Q: The target is thiol:disulfide interchange protein DsbE from Gammaproteobacteria: MQGDKTLTQADLQGKPALVNVWATWCISCRVEHPVLNKLAEKGVVIYGINYKDDNASALKWLAEFHNPYQLDIRDEDGNLGLNLGVYGAPETFFIDAKGVIRDKFVGVIDETVWREQLAAKYQALVDEAKP

The starting minibinder is: SSAFSEFFERFREFFKSNGPEDAEEVFDKLLKENDIKLSDEERNEFLSAIMEFAFFARNRKDKSNDDERKEAVKASLIIAMIKLVSLLKKRASS

In silico complex, binder last:
């Protein structure tokens, strides 16, 4: 059957996103998780990379603390993170609407860090995606 | 499917490594982990689109050396896969 199901470049573009590297063994990740939940509730697209972690533990964490990720990727052996230049957790990549990595933040995203350092970076990517 | 084979071979030649084959493994792993089933034709069409997207990202980069361009294409490929799997997961839920 011939269809119009071919994915185009436009289908992968659209909105900025965050890619958040996290793990249940990462104490600091617990601190930022509520901020990620609030951002996701406000419509910020967040993809998770569960870095070198136990899957059962990760599922328990997301069930207990709510899941902010539109998709959470198992990276049990850490190879996906390595290909992205990840050194540990937490790390957060800022992805523009064209899918390009524009920045990386290493450290905890608490409310102050988001408000004072990162929100403007994210908003700039949103503004770039508009006419 | 022959469009997929052509893009796959171009990626292999470009990386002179296991890049395209590793990309297929990552994509298949993501599909399996998210309970997404695709026909062989759908899978190949989506992989072709992802590889094409990564080539567009390379063409829009500055004049960095070849190694830096290859790393940027690799990262863009991973991001494109994540976005595509997320989109497919939403469709599977409807």

A: Every structure and binding outcome here comes from computation, not experiment.

Q: The first round is L30W/L84Y. Binder Leu30 rests on target Ile73, and binder Leu84 on target Leu7 and Leu12. Is that a gain, a loss or neutral?

A: A predicted loss, with no reliable pose. Large aromatics may crowd these spots, though either replacement could be responsible. The starting design remains the template.

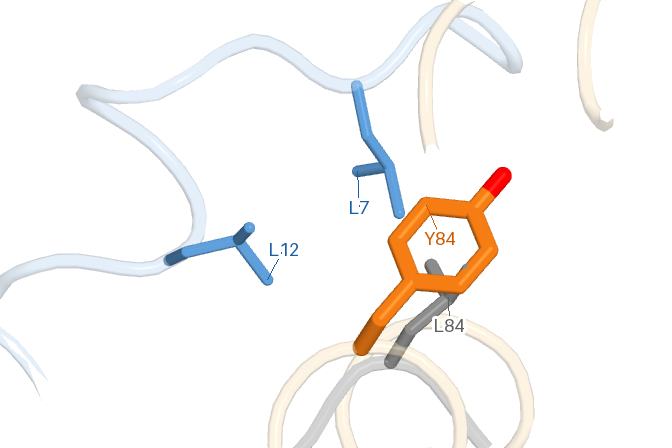
L84Y beside target Leu7 and Leu12, with the old side chain gray, the new one orange and target residues blue. The close-ups each come from a single predicted structure, whose polar contacts are dashed; some don't hold up in repeat predictions, and the text doesn't count them.

Q: Binder Glu45 grazes target Lys5 and Thr6, while binder Lys74 lies against target Asn83. How does E45A/K74R look?

A: Poor; predicted binding deteriorates. The complex has no dependable geometry, so the cause is unclear. Neither replacement is kept.

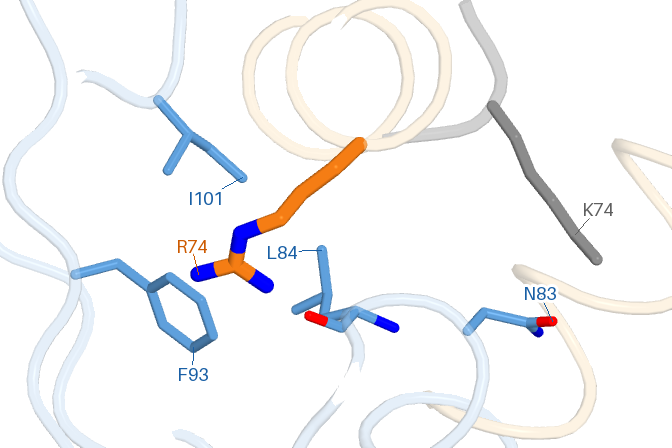
K74R overlaid on the template's pose, near target Asn83, Leu84, Phe93 and Ile101.

Q: Binder Ile78 meets target Leu80, Asn83 and Leu84, and binder Lys89 meets target Leu71. Does I78V/K89W improve complementarity?

A: No, modelled binding worsens and the pose is uncertain. Valine may underfill its site, or tryptophan may be too bulky. The template stays.

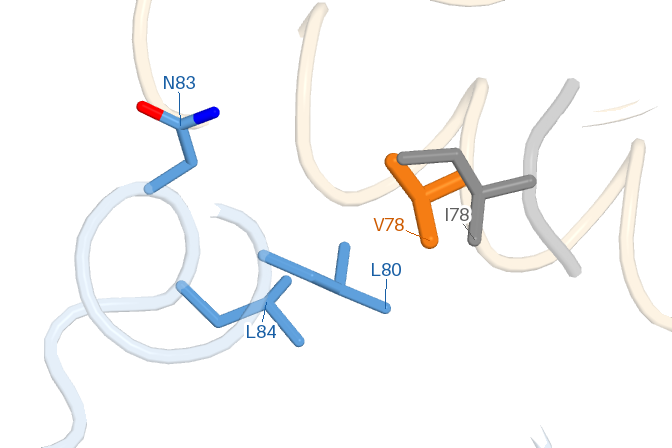
I78V with target Leu80, Asn83 and Leu84.

Q: L84I alters the binder leucine touching target Leu7 and Leu12. Is the effect on affinity positive, negative or null?

A: About null, as predicted. Isoleucine touches the same leucines, suggesting that either similarly sized hydrocarbon fits. The template keeps Leu84.

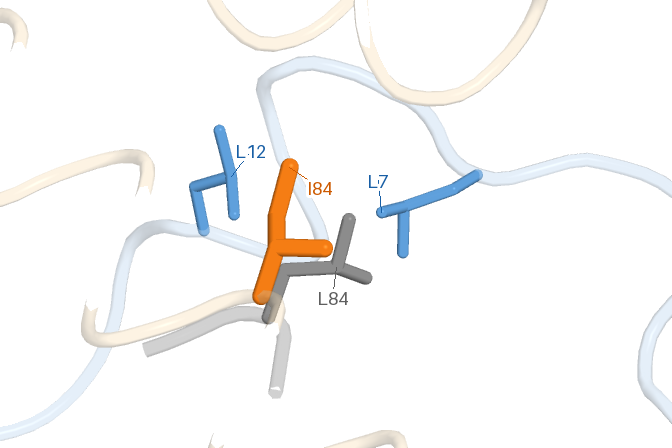
L84I against target Leu7 and Leu12.

Q: Binder Phe46 and Ala49 both contact target Leu7. Label F46K/A49F as gain, loss or neutral.

A: A predicted gain. Lys46 still touches target Leu7, while Phe49 spreads across target Leu7, Thr8, Gln9 and Leu12. Elsewhere, binder Arg91 forms a salt bridge with target Asp11, and binder Lys74 eases off target Asn83. The ring plausibly covers surface that alanine cannot reach, but the replacements' contributions cannot be separated. Both enter the template.

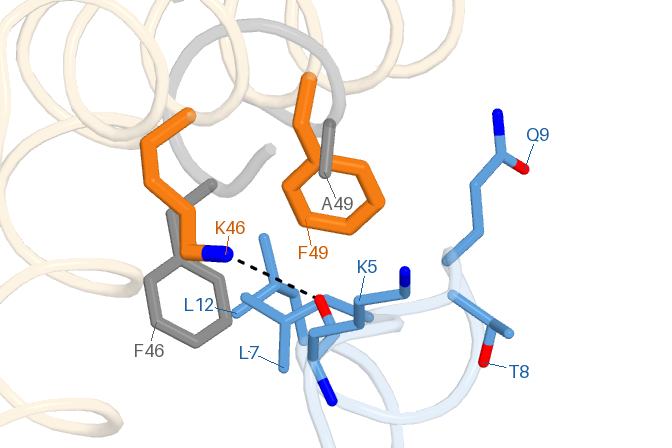
F46K/A49F alongside target Lys5, Leu7, Thr8, Gln9 and Leu12.

Q: Binder Ser76, in helix 4, has no lasting contact with the target. How does S76N look?

A: Promising: computed binding improves. Asn76 hydrogen-bonds to the backbone of target Ile101, a loop residue. The longer amide probably spans a gap that serine cannot, and it joins the template.

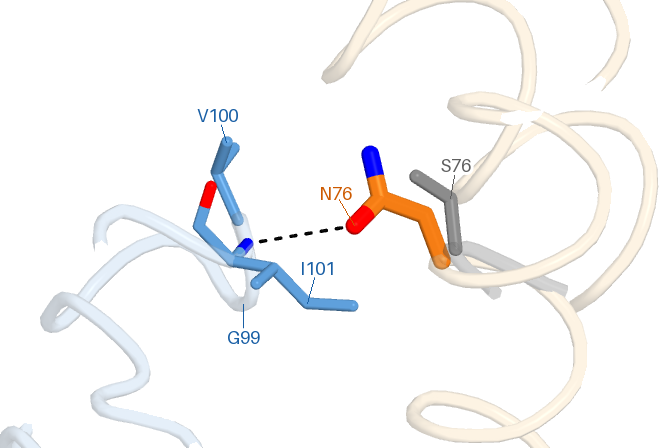
S76N beside target Gly99, Val100 and Ile101.

Q: Does I78V alone improve the fit where binder Ile78 meets target Leu80, Asn83 and Leu84?

A: No, predicted binding worsens. Val78 keeps both leucines but loses target Asn83, although binder Ala75 now leans on target Leu84. Isoleucine's extra carbon seems to help fill the space against this target helix, so Ile78 stays.

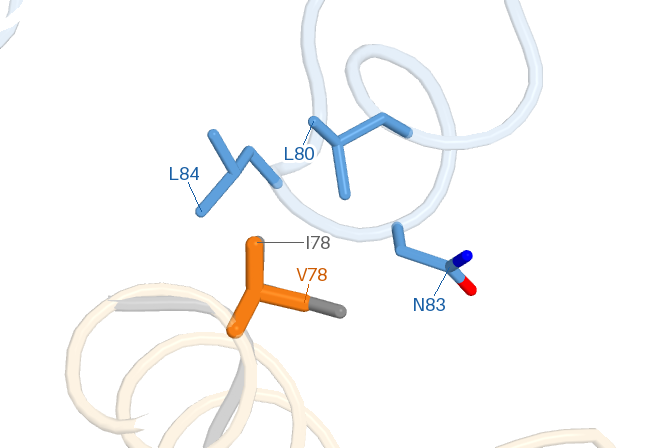
I78V facing target Leu80, Asn83 and Leu84.

Q: Binder Asn34 brushes target Leu71 and Ile73, and binder Lys74 now only skims target Asn83. What is the sign of N34Y/K74Y's effect on affinity?

A: Strongly negative in the prediction, with no trustworthy pose. These lightly touching positions may lack room for rings, but neither is tested alone. Both replacements are dropped.

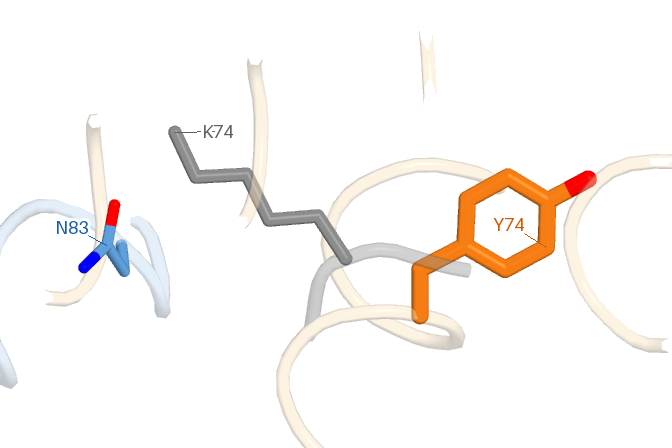
K74Y overlaid on the template's pose, near target Asn83.

Q: Binder Lys46 lies on target Leu7, and binder Ala57 just reaches target Lys98 and Val100. Gain, loss or neutral for K46L/A57G?

A: A large predicted loss, without a settled pose. Glycine could loosen binder helix 3, and leucine removes a charge that may be useful. The template is unchanged.

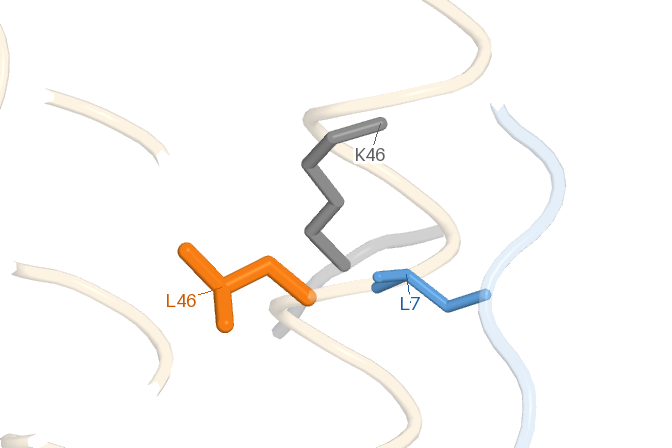
K46L overlaid on the template's pose, near target Leu7.

Q: Binder Ile79 sits against target Ile95 and Ile101. How does I79Y look?

A: Poor; expected binding weakens. Tyr79 keeps target Ile95 and reaches Val19, Tyr47 and Gly99, but leaves Ile101. Binder Lys83 loses its hydrogen bond to target Leu12's backbone, and the Arg91 bridge to target Asp11 breaks. The ring seems to gain contacts at its neighbours' expense, so Ile79 stays.

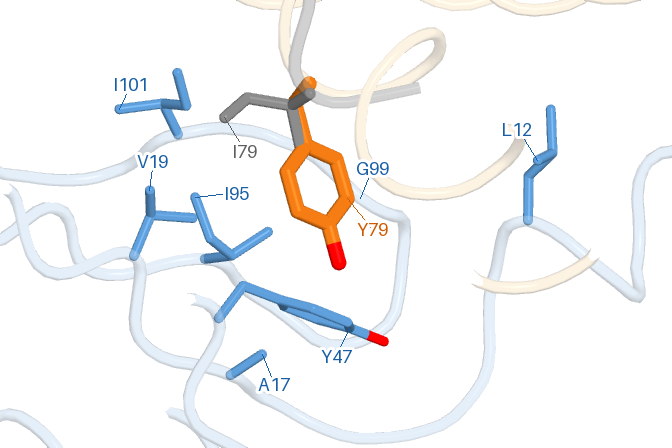
I79Y among target Leu12, Val19, Tyr47, Ile95, Gly99 and Ile101.

Q: Binder Ala75 lightly touches target Leu84 and Ile101, next to binder Ile79 on target Ile95 and Ile101. Does A75I/I79V improve complementarity?

A: No, computed binding worsens. Ile75 presses on target Leu84 and Ile101, while Val79 holds only target Ile95. Like tyrosine, valine gives up Ile101, and added bulk at 75 apparently fails to compensate or is itself a burden. Neither is adopted.

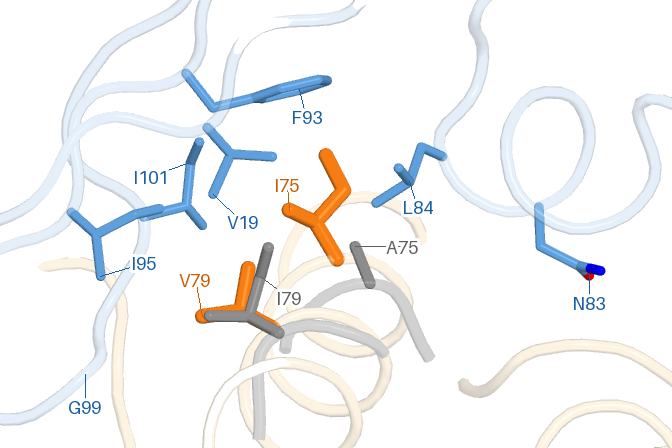
A75I/I79V near target Leu84, Ile95 and Ile101.

Q: Binder Lys74 skims target Asn83. Binder Lys83 lies along target Leu12 and Tyr47 and hydrogen-bonds to Leu12's backbone. Is K74R/K83Y positive, negative or null for affinity?

A: Strongly negative by prediction, and no clear pose emerges. Losing the Lys83 bond is a plausible cause, though Arg74 may contribute. Both lysines stay.

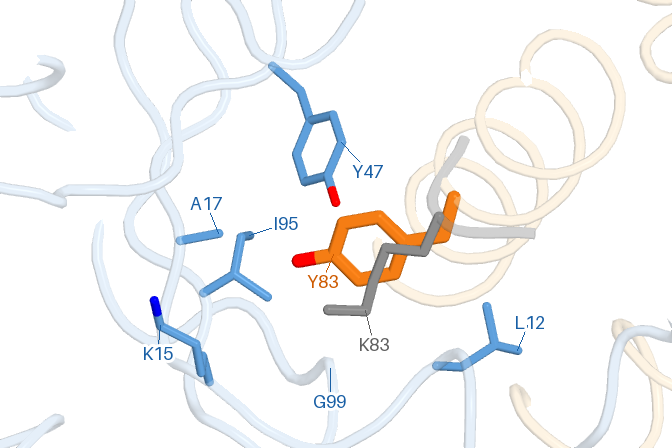
K83Y near target Leu12, Lys15, Tyr47 and Ile95.

Q: K83V changes only the binder lysine that engages target Leu12 and Tyr47. Gain, loss or neutral?

A: A large modelled loss, again with no reliable pose, so changing this position alone is enough. Lysine probably does two jobs: its carbon chain covers nonpolar surface and its amine bonds to the backbone. Valine has no such donor, and tyrosine's is placed differently. Lys83 is retained.

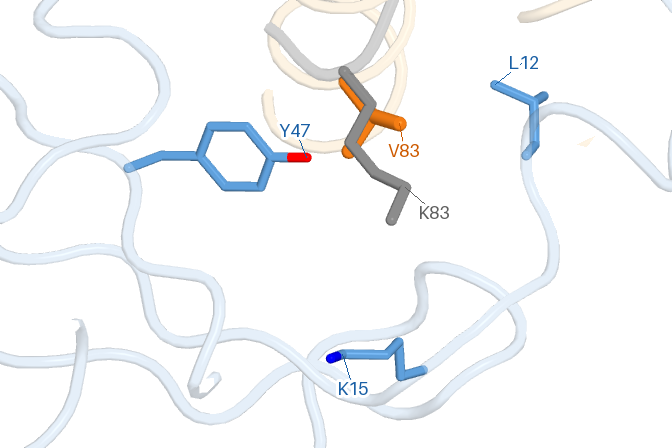
K83V beside target Leu12, Lys15 and Tyr47.

Q: Binder Glu33, in helix 2, touches target Arg74 and forms a salt bridge with it. How does E33Q look?

A: Very promising: predicted binding improves greatly. Gln33 contacts target Ile73 and Arg74 and hydrogen-bonds to Arg74's backbone, while binder Pro20 gains contact with target Leu82. An amide can donate a hydrogen bond where a carboxylate cannot, and gripping this strand may be worth more than pairing with a flexible arginine. Gln33 enters the template.

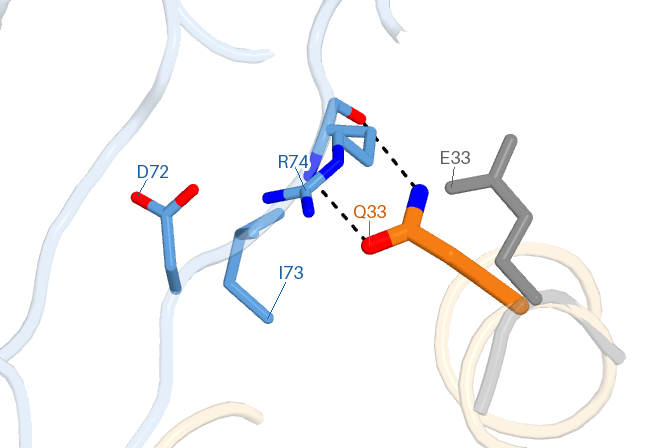
E33Q with target Asp72, Ile73 and Arg74.

Q: Binder Lys46 still rests on target Leu7. Does K46Y improve complementarity?

A: No, expected binding worsens. Tyr46 touches target Leu7 and even hydrogen-bonds to its backbone, but binder Pro20 leaves target Leu82. The local contacts do not explain the decline. Lys46 stays.

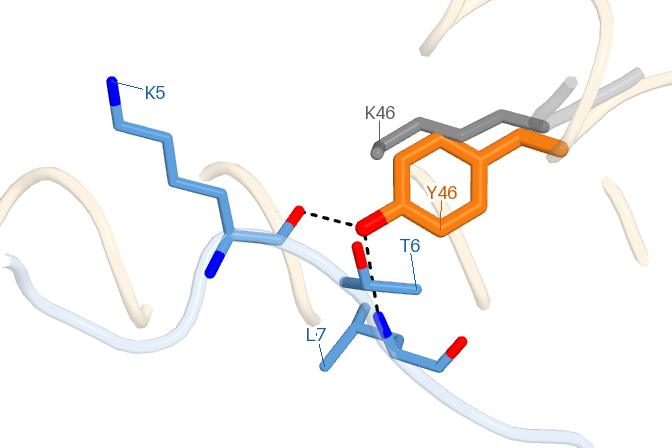
K46Y beside target Lys5, Thr6 and Leu7.

Q: Binder Phe56 has no persistent target contact in the template. Is F56E positive, negative or null for affinity?

A: Negative, as computed. Glu56 makes no lasting contact either, yet others shift. Binder Glu42, Ile82 and Ser86 pick up target Gly3, Ile49 and Tyr47 respectively, while binder Pro20 and Lys74 release target Asn79 and Asn83. Binder Glu21 also leaves the like-charged target Asp77. The effect seems indirect, perhaps through the binder's own packing. Phe56 is kept.

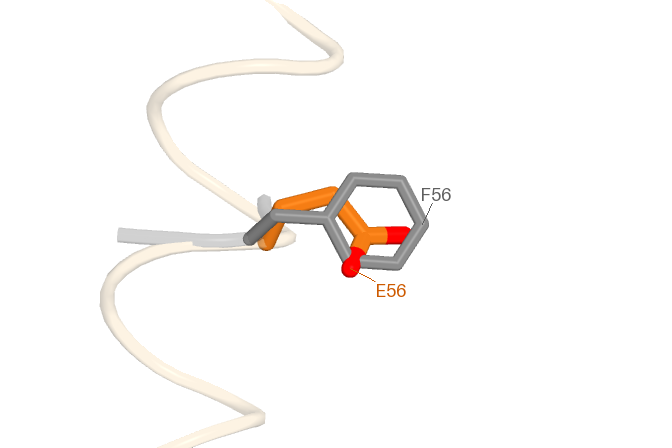
F56E, with no target residue close enough to be drawn.

Q: Which design is best overall?

A: The one carrying E33Q/F46K/A49F/S76N, with a confidently modelled interface and far better predicted binding than the start: SSAFSEFFERFREFFKSNGPEDAEEVFDKLLKQNDIKLSDEERNEKLSFIMEFAFFARNRKDKSNDDERKEAVKANLIIAMIKLVSLLKKRASS

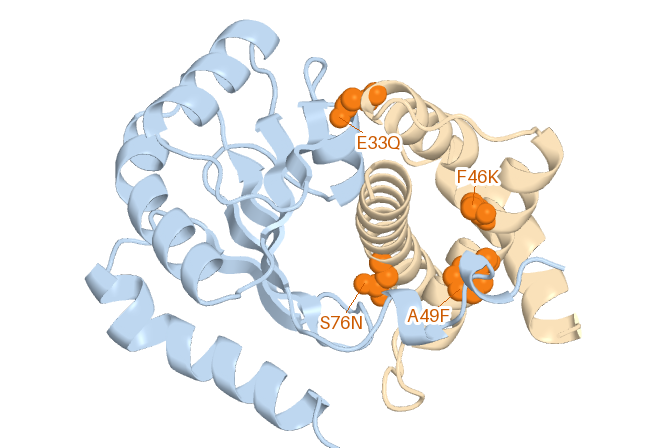
The final complex, with the target pale blue, the binder pale orange and side chains that differ from the start as orange spheres.

Q: What does this target want from a binder?

A: The predictions favor a closely fitted nonpolar core on binder helix 4, with Ile78 against target Leu80 and Leu84, Ile79 against target Ile95 and Ile101, and Ile82 against target Tyr47 and Ile73. Target Leu7 accepts leucine or isoleucine at binder position 84. From helix 3, Phe49, paired with Lys46, covers target Leu7 and Leu12, with Phe53 alongside.

They also favor side chains that hydrogen-bond to the target's backbone: Gln33 to target Arg74, Asn76 to target Ile101 and especially Lys83 to target Leu12. At the edges, binder Lys29 and Arg91 pair with target Asp77 and Asp11.

They argue against replacing binder Lys83, shrinking Ile78, putting tyrosine at 46 or 79, or placing an acid at 33 or 56. Aromatics at 30, 34, 74, 84 and 89 are suspect, though tried only in combinations. Extra contacts do not by themselves bring better predicted binding, particularly when they displace existing ones.